A binder to this site on Alba, an archaeal DNA/RNA-binding protein, faced a chemically mixed surface. A helical face interleaved hydrophobic side chains with amides and a hydroxyl, and beside it a loop and strands set lysine and arginine among nonpolar groups. The problem was to cover the nonpolar area without leaving polar or charged groups in unfavorable surroundings.

Target sequence: MSAEKAPAESMVFIGKKPVMNYVVACLTSFNSGAKKVVIKARGRAISRAVDTAELLRRSFARDIEIEKIEIGTEEITRSEEQQKSNVSTIEITLVKK

Starting nanobody (VHH) sequence: EVQLVESGGGLVQAGGSLRLSCAASGFTIDDRYVYWYRQAPGKEREWVAAILSPDSIYYADSVKGRFTISRDNSKNTVYLQMNSLKPEDTAVYYCNVDDNAGIRDGELYWGQGTQVTVSS

Modelled complex:
Amino acid sequence: MSAEKAPAESMVFIGKKPVMNYVVACLTSFNSGAKKVVIKARGRAISRAVDTAELLRRSFARDIEIEKIEIGTEEITRSEEQQKSNVSTIEITLVKK
Amino acid sequence: EVQLVESGGGLVQAGGSLRLSCAASGFTIDDRYVYWYRQAPGKEREWVAAILSPDSIYYADSVKGRFTISRDNSKNTVYLQMNSLKPEDTAVYYCNVDDNAGIRDGELYWGQGTQVTVSS
């Protein structure tokens, strides 16, 4: 039974905002009907992504589980400088029971 | 030209109340997340409350039941009503306006803070 429309899965990109801003974004997505929320981060934001998932799960929504964690590497290019570098990535998939 | 200004702080006895205001100018707070954070001397900044809409309001456990966040879009202002204040609530209170609910990393605005001091 697949009555779910988009977005059954929402994305939250971790940047430089405080961790709680991202936790609230996740909560809002789940409260709006999302079944999954994928937290995405690169480089220095990875620690903040883990903080977000753990704070959410431990302190705000105990019915949320971590379905999977995927790590990787992306090659990025600055458009003005044409410089290429590798950056670590993480995707943390959260599901509501 | 873009500003967030917190006000309403002060000295109050334990058990008292204060209402903080966060007034925005140069942009509108409509459809934006607004957060209150606080920072006590020597401590890290701590999240207090957040509001997106009447159906999306969140509080830290330490203030739940005592603090109420609200917004008045006609005045471009968010309020934090603080009741049953405790000495542990002593801090500089900052408001923070987020232009996006985490879908994209957008602009983030902070005010300068307003001091709240709760004496026993």

Residues are numbered sequentially along each chain, not by an antibody scheme. All structures and binding effects were computed rather than measured, and may be mistaken. Each variant carried one change in the binder and was compared with the baseline, the best design up to that point. The first baseline was the starting nanobody, which could not be placed reliably on the target.

## Variant 1: Ile103Ser

The Ile103Ser variant was predicted to bind much more strongly than the starting design. With serine at this CDR3 position, the binder took up a defined pose in which the backbone of Ser103 hydrogen-bonded to target Lys17. There was no reliable earlier pose for comparison, and a backbone bond does not require serine in particular. One inference was that a small, uncharged side chain let the loop settle against the target more readily than the branched isoleucine did. Ser103 was carried forward.

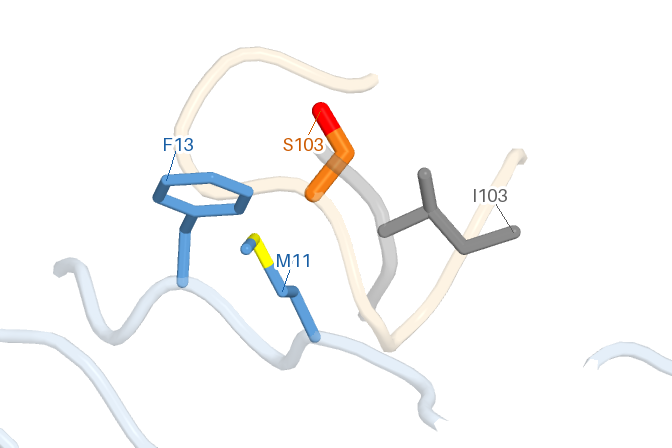
Ile103Ser near target Met11 and Phe13, with the old side chain in gray, the new one in orange and target residues in blue. Throughout, dashed lines are the polar contacts of just the one model drawn; the text goes by what most predictions agree on, which may be fewer bonds.

## Variant 2: Tyr58Asp

Tyr58Asp, in CDR2, was predicted to worsen binding severely. In the baseline, Tyr58 lay against Val24 and Leu27 of the target helix and hydrogen-bonded to target Thr28 and Asn31. With aspartate, the model no longer settled on a credible complex. A short carboxylate cannot cover nonpolar side chains as an aromatic ring does, and it is costly to strip of water, so it probably suited this patch poorly. Tyr58 was retained.

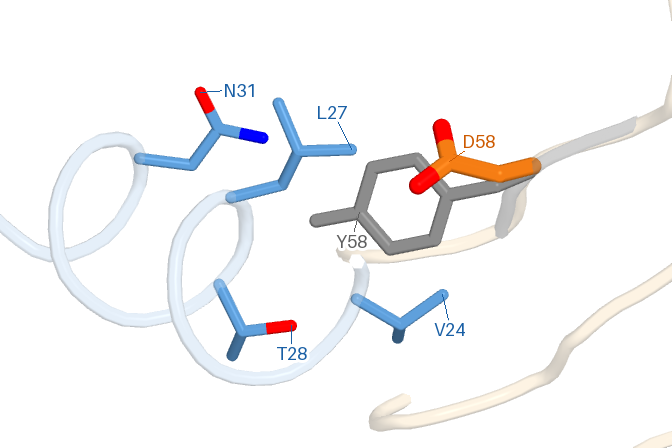
Tyr58Asp, with the variant laid onto the earlier design's pose, beside target Val24, Leu27, Thr28 and Asn31.

## Variant 3: Gly102Ser

Benchmarked against the baseline, Gly102Ser ranked about equally for predicted binding. Both glycine and serine at this CDR3 position formed a main-chain hydrogen bond with the backbone of target Phe13, an interaction that does not involve the side chain. Elsewhere, binder Tyr33 gained a hydrogen bond to target Thr28, with no evident net benefit. The position appeared to have room for a small side chain but no use for this one, and the change was not adopted.

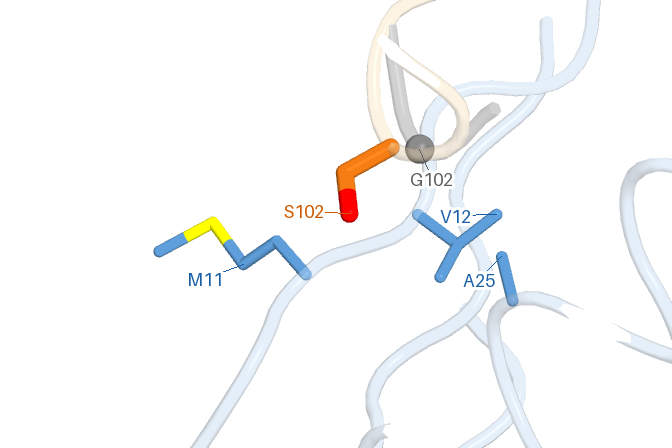
Gly102Ser with target Met11, Val12 and Ala25.

## Variant 4: Arg104Tyr

In silico, Arg104Tyr raised the predicted affinity for the target. Arg104, in CDR3, had rested on target Phe13 and Gly15 and shared a backbone hydrogen bond with Phe13, but its positive charge sat close to that of target Arg42. Tyrosine kept contact with Phe13 and lay against target Ala41 and Arg42. The gain plausibly came from replacing a repelled cation with a broad ring able to cover these strand residues.

The loop's other contacts shifted as well. Binder Asp99 gained a salt bridge with target Lys17, while the backbone hydrogen bonds from binder Asn100 and Ser103 to Lys17, and from binder Gly102 to Phe13, were lost. The design with Ser103 and Tyr104 became the baseline.

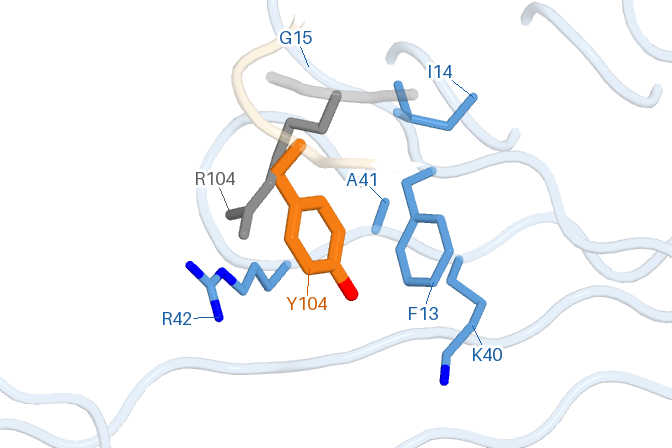
Arg104Tyr with target Phe13, Ile14, Gly15, Lys40, Ala41 and Arg42.

## Variant 5: Ser103Phe

Ser103Phe was modelled as a far poorer binder than the baseline. Serine only grazed target Phe13, and the much larger phenylalanine achieved no more. Meanwhile, the neighboring binder Tyr104 lost its contacts with target Ala41 and Arg42. Bulk at position 103 thus seemed to disturb the seating of the adjacent ring while adding nothing of its own, in line with the poor prediction for the original isoleucine. Ser103 was kept.

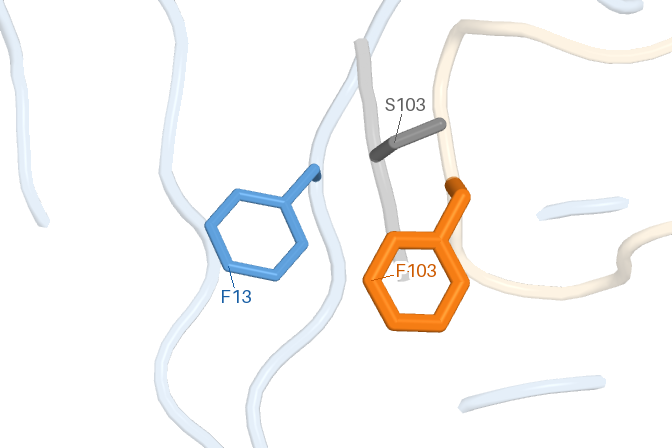
Ser103Phe beside target Phe13.

## Variant 6: Asp99Trp

For the Asp99Trp variant, binding was expected to be weaker than the baseline's. The CDR3 salt bridge between Asp99 and target Lys17 gave way to a hydrogen bond from the backbone of Trp99 to the same lysine. Binder Asp98 also lost its hydrogen bond to target Asn21. A large neutral indole offers no counter-charge to a lysine and may have displaced its neighbor, although the two effects could not be separated. The change was discarded.

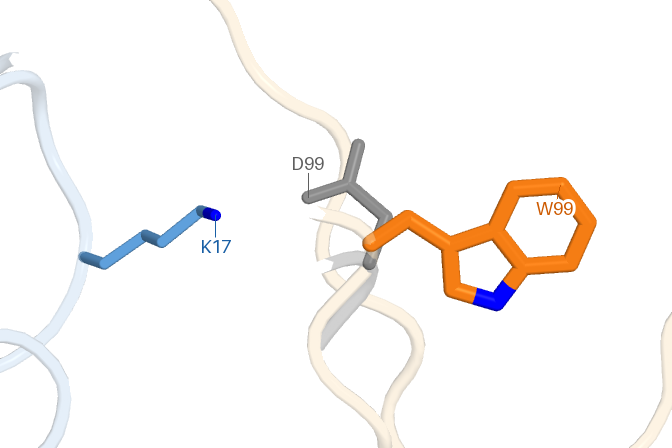
Asp99Trp beside target Lys17.

## Variant 7: Asp31Gln

The Asp31Gln variant was predicted to bind less strongly. Neither aspartate nor glutamine at this CDR1 position made a persistent contact with the target, so the contacts did not explain the result. The change removed a negative charge and lengthened the side chain, either of which might have acted indirectly. Binder Asp31 was retained.

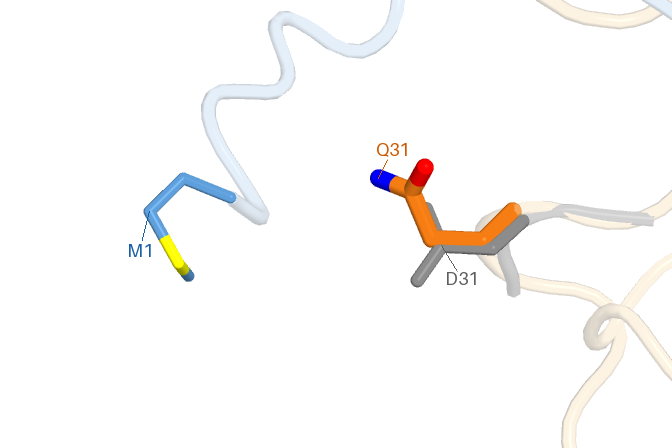
Asp31Gln with target Met1.

## Variant 8: Asp31Asn

Asp31Asn also tended to worsen binding in the model. Again the binder residue formed no lasting contact with the target. Because asparagine is nearly the same size as aspartate, extra length could not account for both results at this position. The shared feature was loss of the negative charge, which may have contributed long-range attraction to a lysine-rich target or helped to shape CDR1. The baseline was unchanged.

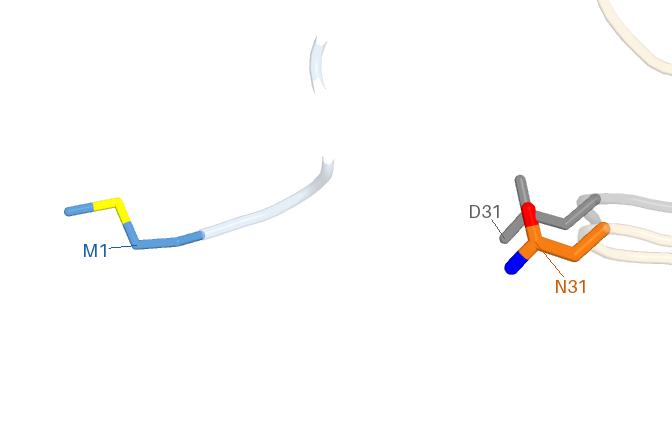
Asp31Asn with target Met1.

## Variant 9: Asn96Asp

Against the baseline, Asn96Asp ranked lower for predicted binding. This residue, at the base of CDR3, hydrogen-bonded to target Asn21 in both forms, so no lost contact accounted for the decline. An amide can both donate and accept hydrogen bonds, whereas a carboxylate only accepts them and pays more to leave water. Facing a neutral partner, the added charge may have gone uncompensated. Asn96 stayed.

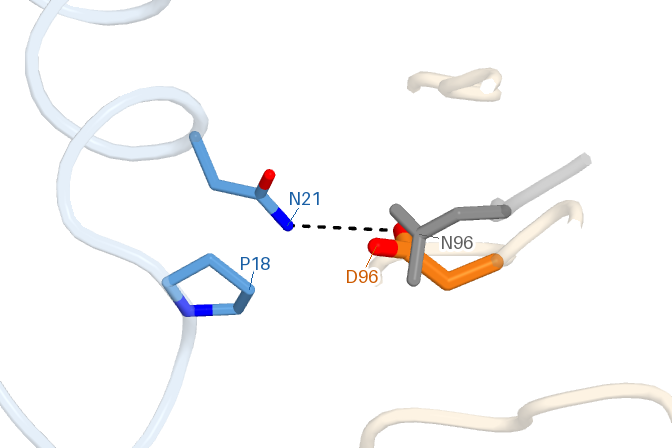
Asn96Asp with target Pro18 and Asn21.

## Variant 10: Ser103Asp

Ser103Asp lowered the computed affinity sharply. Aspartate, like serine, made only marginal contact with target Phe13, but the hydrogen bond between binder Asp98 and target Asn21 disappeared. A carboxylate without a partner may have perturbed an already acidic CDR3. Together with the isoleucine and phenylalanine results, this suggested that position 103 favored a side chain both small and uncharged. Serine was again retained.

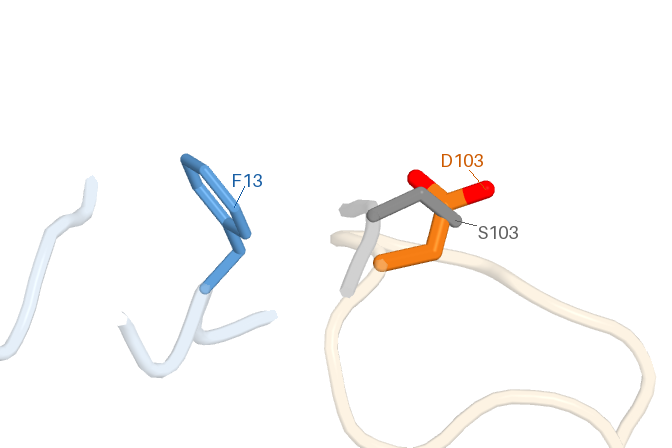
Ser103Asp beside target Phe13.

## Variant 11: Ala50Val

Ala50Val was predicted to be a much poorer binder than the baseline. Both residues at this CDR2 position touched target Val24, but the surrounding contacts deteriorated. Binder Tyr58 lost its contact with Val24 and its hydrogen bond to the backbone of target Thr28, and binder Tyr33 came away from target Ala25. A new contact between binder Tyr104 and target Gly15 did not compensate. The branched valine probably acted as a wedge where alanine had allowed the helix to approach closely. The change was rejected.

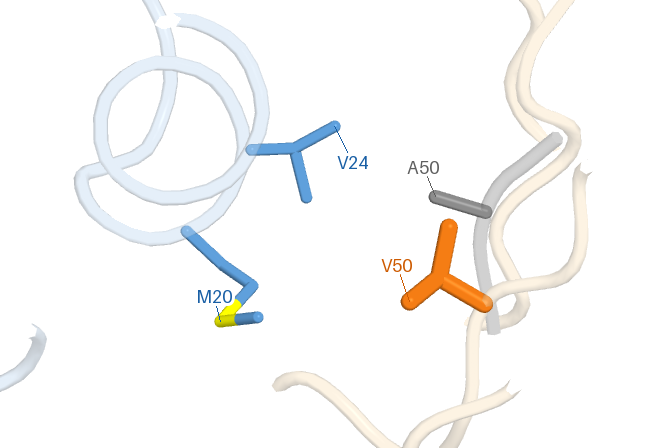
Ala50Val with target Met20 and Val24.

## Variant 12: Tyr104Thr

For Tyr104Thr, the expected binding was far weaker than the baseline's. Threonine still touched target Phe13, but it lay against target Ile14 and Gly15 instead of reaching Ala41 and Arg42. The backbone hydrogen bonds from binder Gly102 to Phe13 and from binder Ser103 to target Lys17 returned without rescuing the design. Since threonine is also neutral, the advantage of tyrosine over arginine was unlikely to reflect charge removal alone; the ring's reach across the strands appeared to matter. Tyr104 was kept.

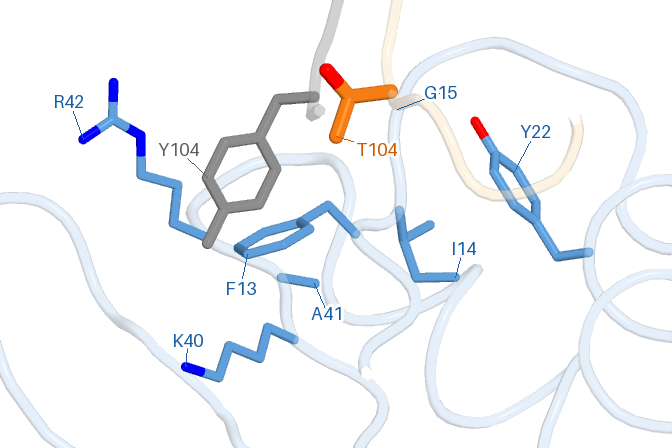
Tyr104Thr with target Phe13, Ile14, Gly15, Tyr22, Lys40, Ala41 and Arg42.

## Variant 13: Leu108Asp

The Leu108Asp variant was predicted to bind more strongly. Leu108, in CDR3, had contacted target Lys17 and Pro18, whereas aspartate contacted only Lys17. Binder Tyr33 also lost its contact with target Ala25. The gain therefore did not come from more extensive packing. A negative charge beside the lysine was a plausible source, although the model showed no salt bridge between the two. Asp108 joined Ser103 and Tyr104 in the new baseline.

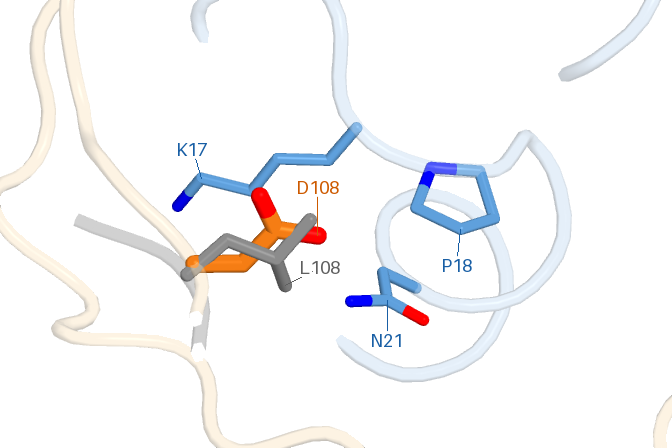
Leu108Asp with target Lys17, Pro18 and Asn21.

## Variant 14: Asn100Gly

Asn100Gly was predicted to worsen binding markedly. Asn100, in CDR3, only brushed target Lys17, and glycine actually formed a backbone hydrogen bond to that residue. Elsewhere, binder Tyr58 lost its hydrogen bond to the backbone of target Thr28. These small differences did not readily explain so large a decline. Glycine widens the range of backbone conformations, and may have made the loop more costly to order. Asn100 was retained.

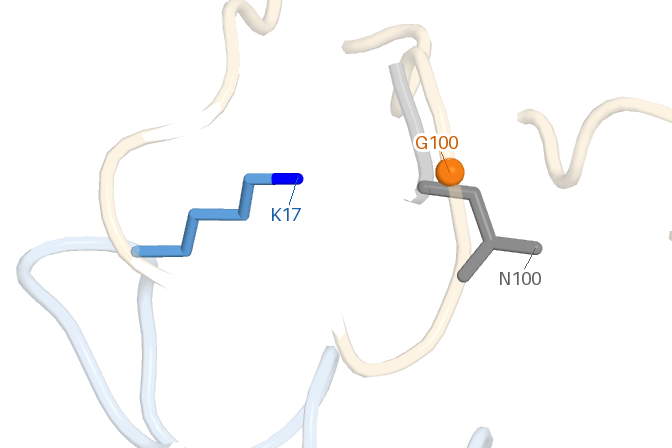
Asn100Gly beside target Lys17.

## Variant 15: Pro54Asp

Pro54Asp ranked about level with the baseline for predicted binding. Neither residue at this CDR2 position engaged the target consistently, but nearby contacts were redistributed. Binder Leu52 came to rest on target Val24 and Thr28, while binder Tyr33 lost its contact with Val24, and both Tyr33 and Tyr58 lost hydrogen bonds to Thr28. The gains and losses may have offset one another, and the change was not carried forward.

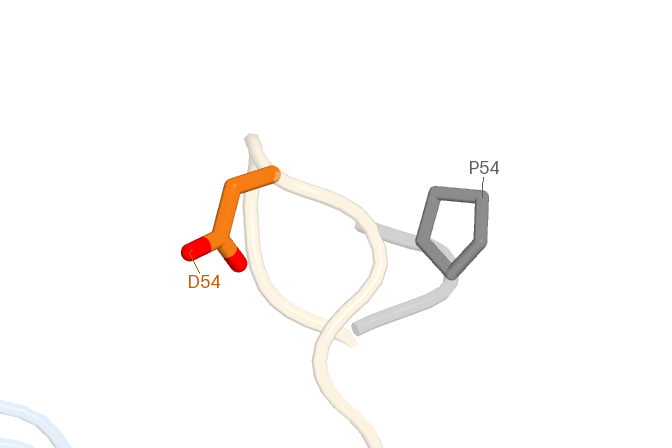
Pro54Asp, with the old binder laid onto the new pose and no target residue close enough to be drawn.

## Variant 16: Ala101His

In silico, Ala101His left the predicted affinity essentially unaltered. Alanine at this CDR3 position had no stable target contact, whereas histidine lay against target Tyr22 and Ala25 and formed a main-chain hydrogen bond with the backbone of target Phe13. Binder Tyr33 regained contact with Ala25 but lost its hydrogen bond to target Thr28. The cost of burying a polar imidazole or rearranging the loop may have canceled the added contacts. Ala101 remained.

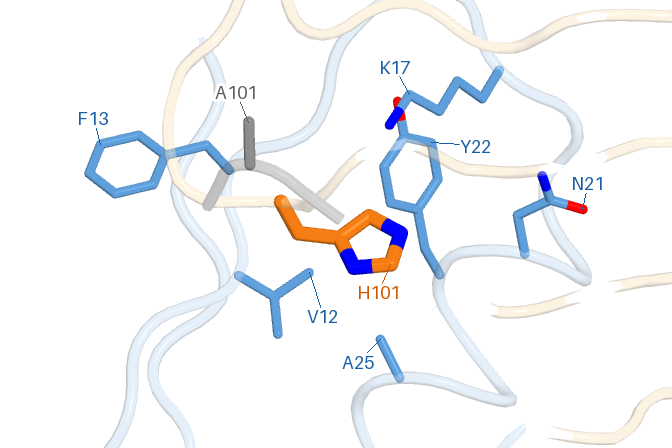
Ala101His, with the old binder laid onto the new pose, among target Val12, Phe13, Lys17, Asn21, Tyr22 and Ala25.

## Variant 17: Gly106Ser

Gly106Ser was modelled as a binder on par with the baseline. Glycine at this CDR3 position made only slight contact with target Lys17, and serine formed a hydrogen bond to it. A neutral bond to a flexible lysine often does little more than replace one to water, which could explain the lack of benefit. The change was not adopted.

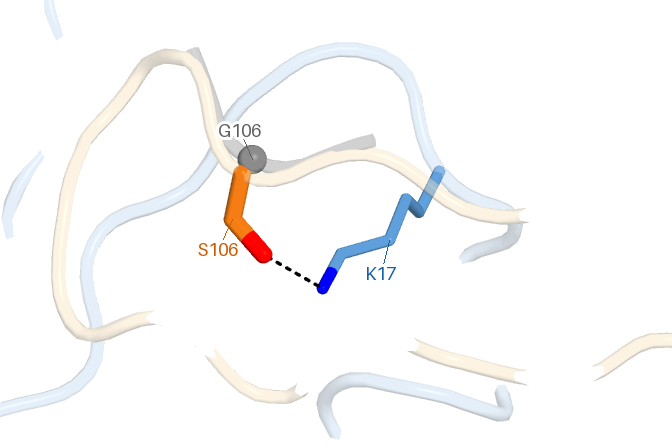
Gly106Ser beside target Lys17.

## Variant 18: Tyr58Phe

For the Tyr58Phe variant, binding was expected to be about the same as the baseline's. Phenylalanine preserved the contacts with target Val24 and Leu27 but lacked tyrosine's hydrogen bonds to target Asn31 and to the side chain and backbone of Thr28. Set beside the large predicted loss with aspartate, this indicated that the ring supplied most of the value at this position and the hydroxyl little. The baseline kept Tyr58.

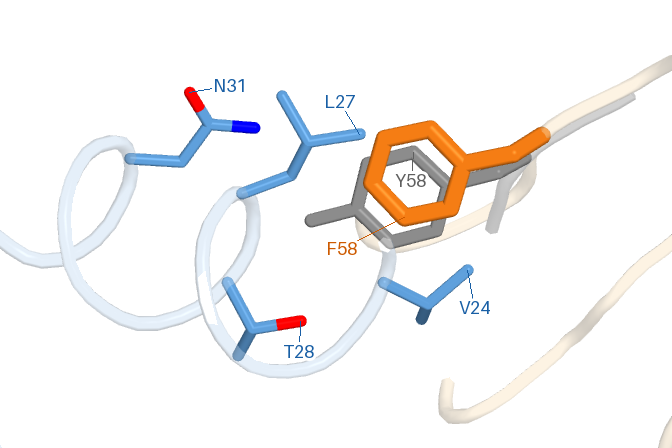
Tyr58Phe with target Val24, Leu27, Thr28 and Asn31.

## Final design and site preferences

The best design overall was variant 13, which combined Ile103Ser, Arg104Tyr and Leu108Asp. It had a confidently modelled interface and was predicted to bind far more strongly than the starting nanobody.

Final sequence: EVQLVESGGGLVQAGGSLRLSCAASGFTIDDRYVYWYRQAPGKEREWVAAILSPDSIYYADSVKGRFTISRDNSKNTVYLQMNSLKPEDTAVYYCNVDDNAGSYDGEDYWGQGTQVTVSS

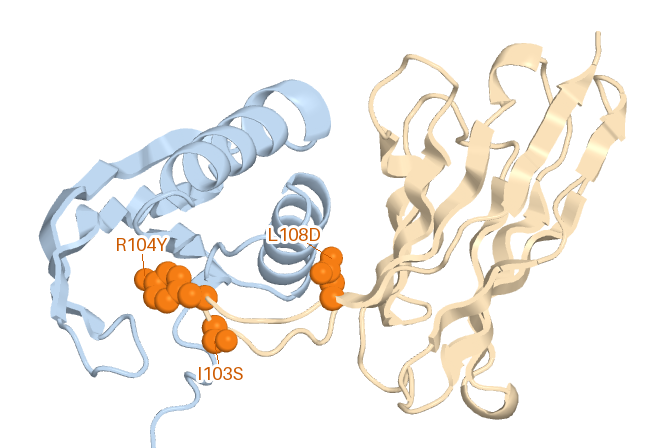
The whole final complex, with the target in pale blue, the binder in pale orange and the side chains that differ from the start as orange spheres.

On the target helix, the predictions favored aromatic cover with a close fit. Binder Tyr33, Tyr35, Ala50 and Tyr58 converged on target Val24, with Tyr58 extending to Leu27, while framework Trp47 covered target Met20 and Phe60. Position 58 accepted either tyrosine or phenylalanine, and position 50 favored the small alanine. Target Asn21 was hydrogen-bonded by binder Tyr35, Tyr37, Asn96 and Asp98, with the neutral amide preferred at 96. Binder Tyr37 and Trp110 covered target Pro18. Positions 33, 35, 37, 47, 98 and 110 were never varied, so their roles rested on modelled contacts alone.

Around target Lys17, the predictions favored acidic CDR3 residues: Asp98 formed the salt bridge in the final model, Asp108 lay against the lysine, and aspartate outperformed tryptophan at 99. On the strands, they favored tyrosine at binder position 104, spanning target Phe13, Lys40, Ala41 and Arg42, with a small, uncharged neighbor at 103.

The predictions disfavored arginine or threonine at binder position 104, bulk or a carboxylate at 103, branching at 50, a carboxylate at 58 or 96, glycine at 100 and removal of the charge at 31. Extra hydrogen bonds alone brought no reliable gain; well-seated rings and suitably placed charge were the better guides to predicted binding.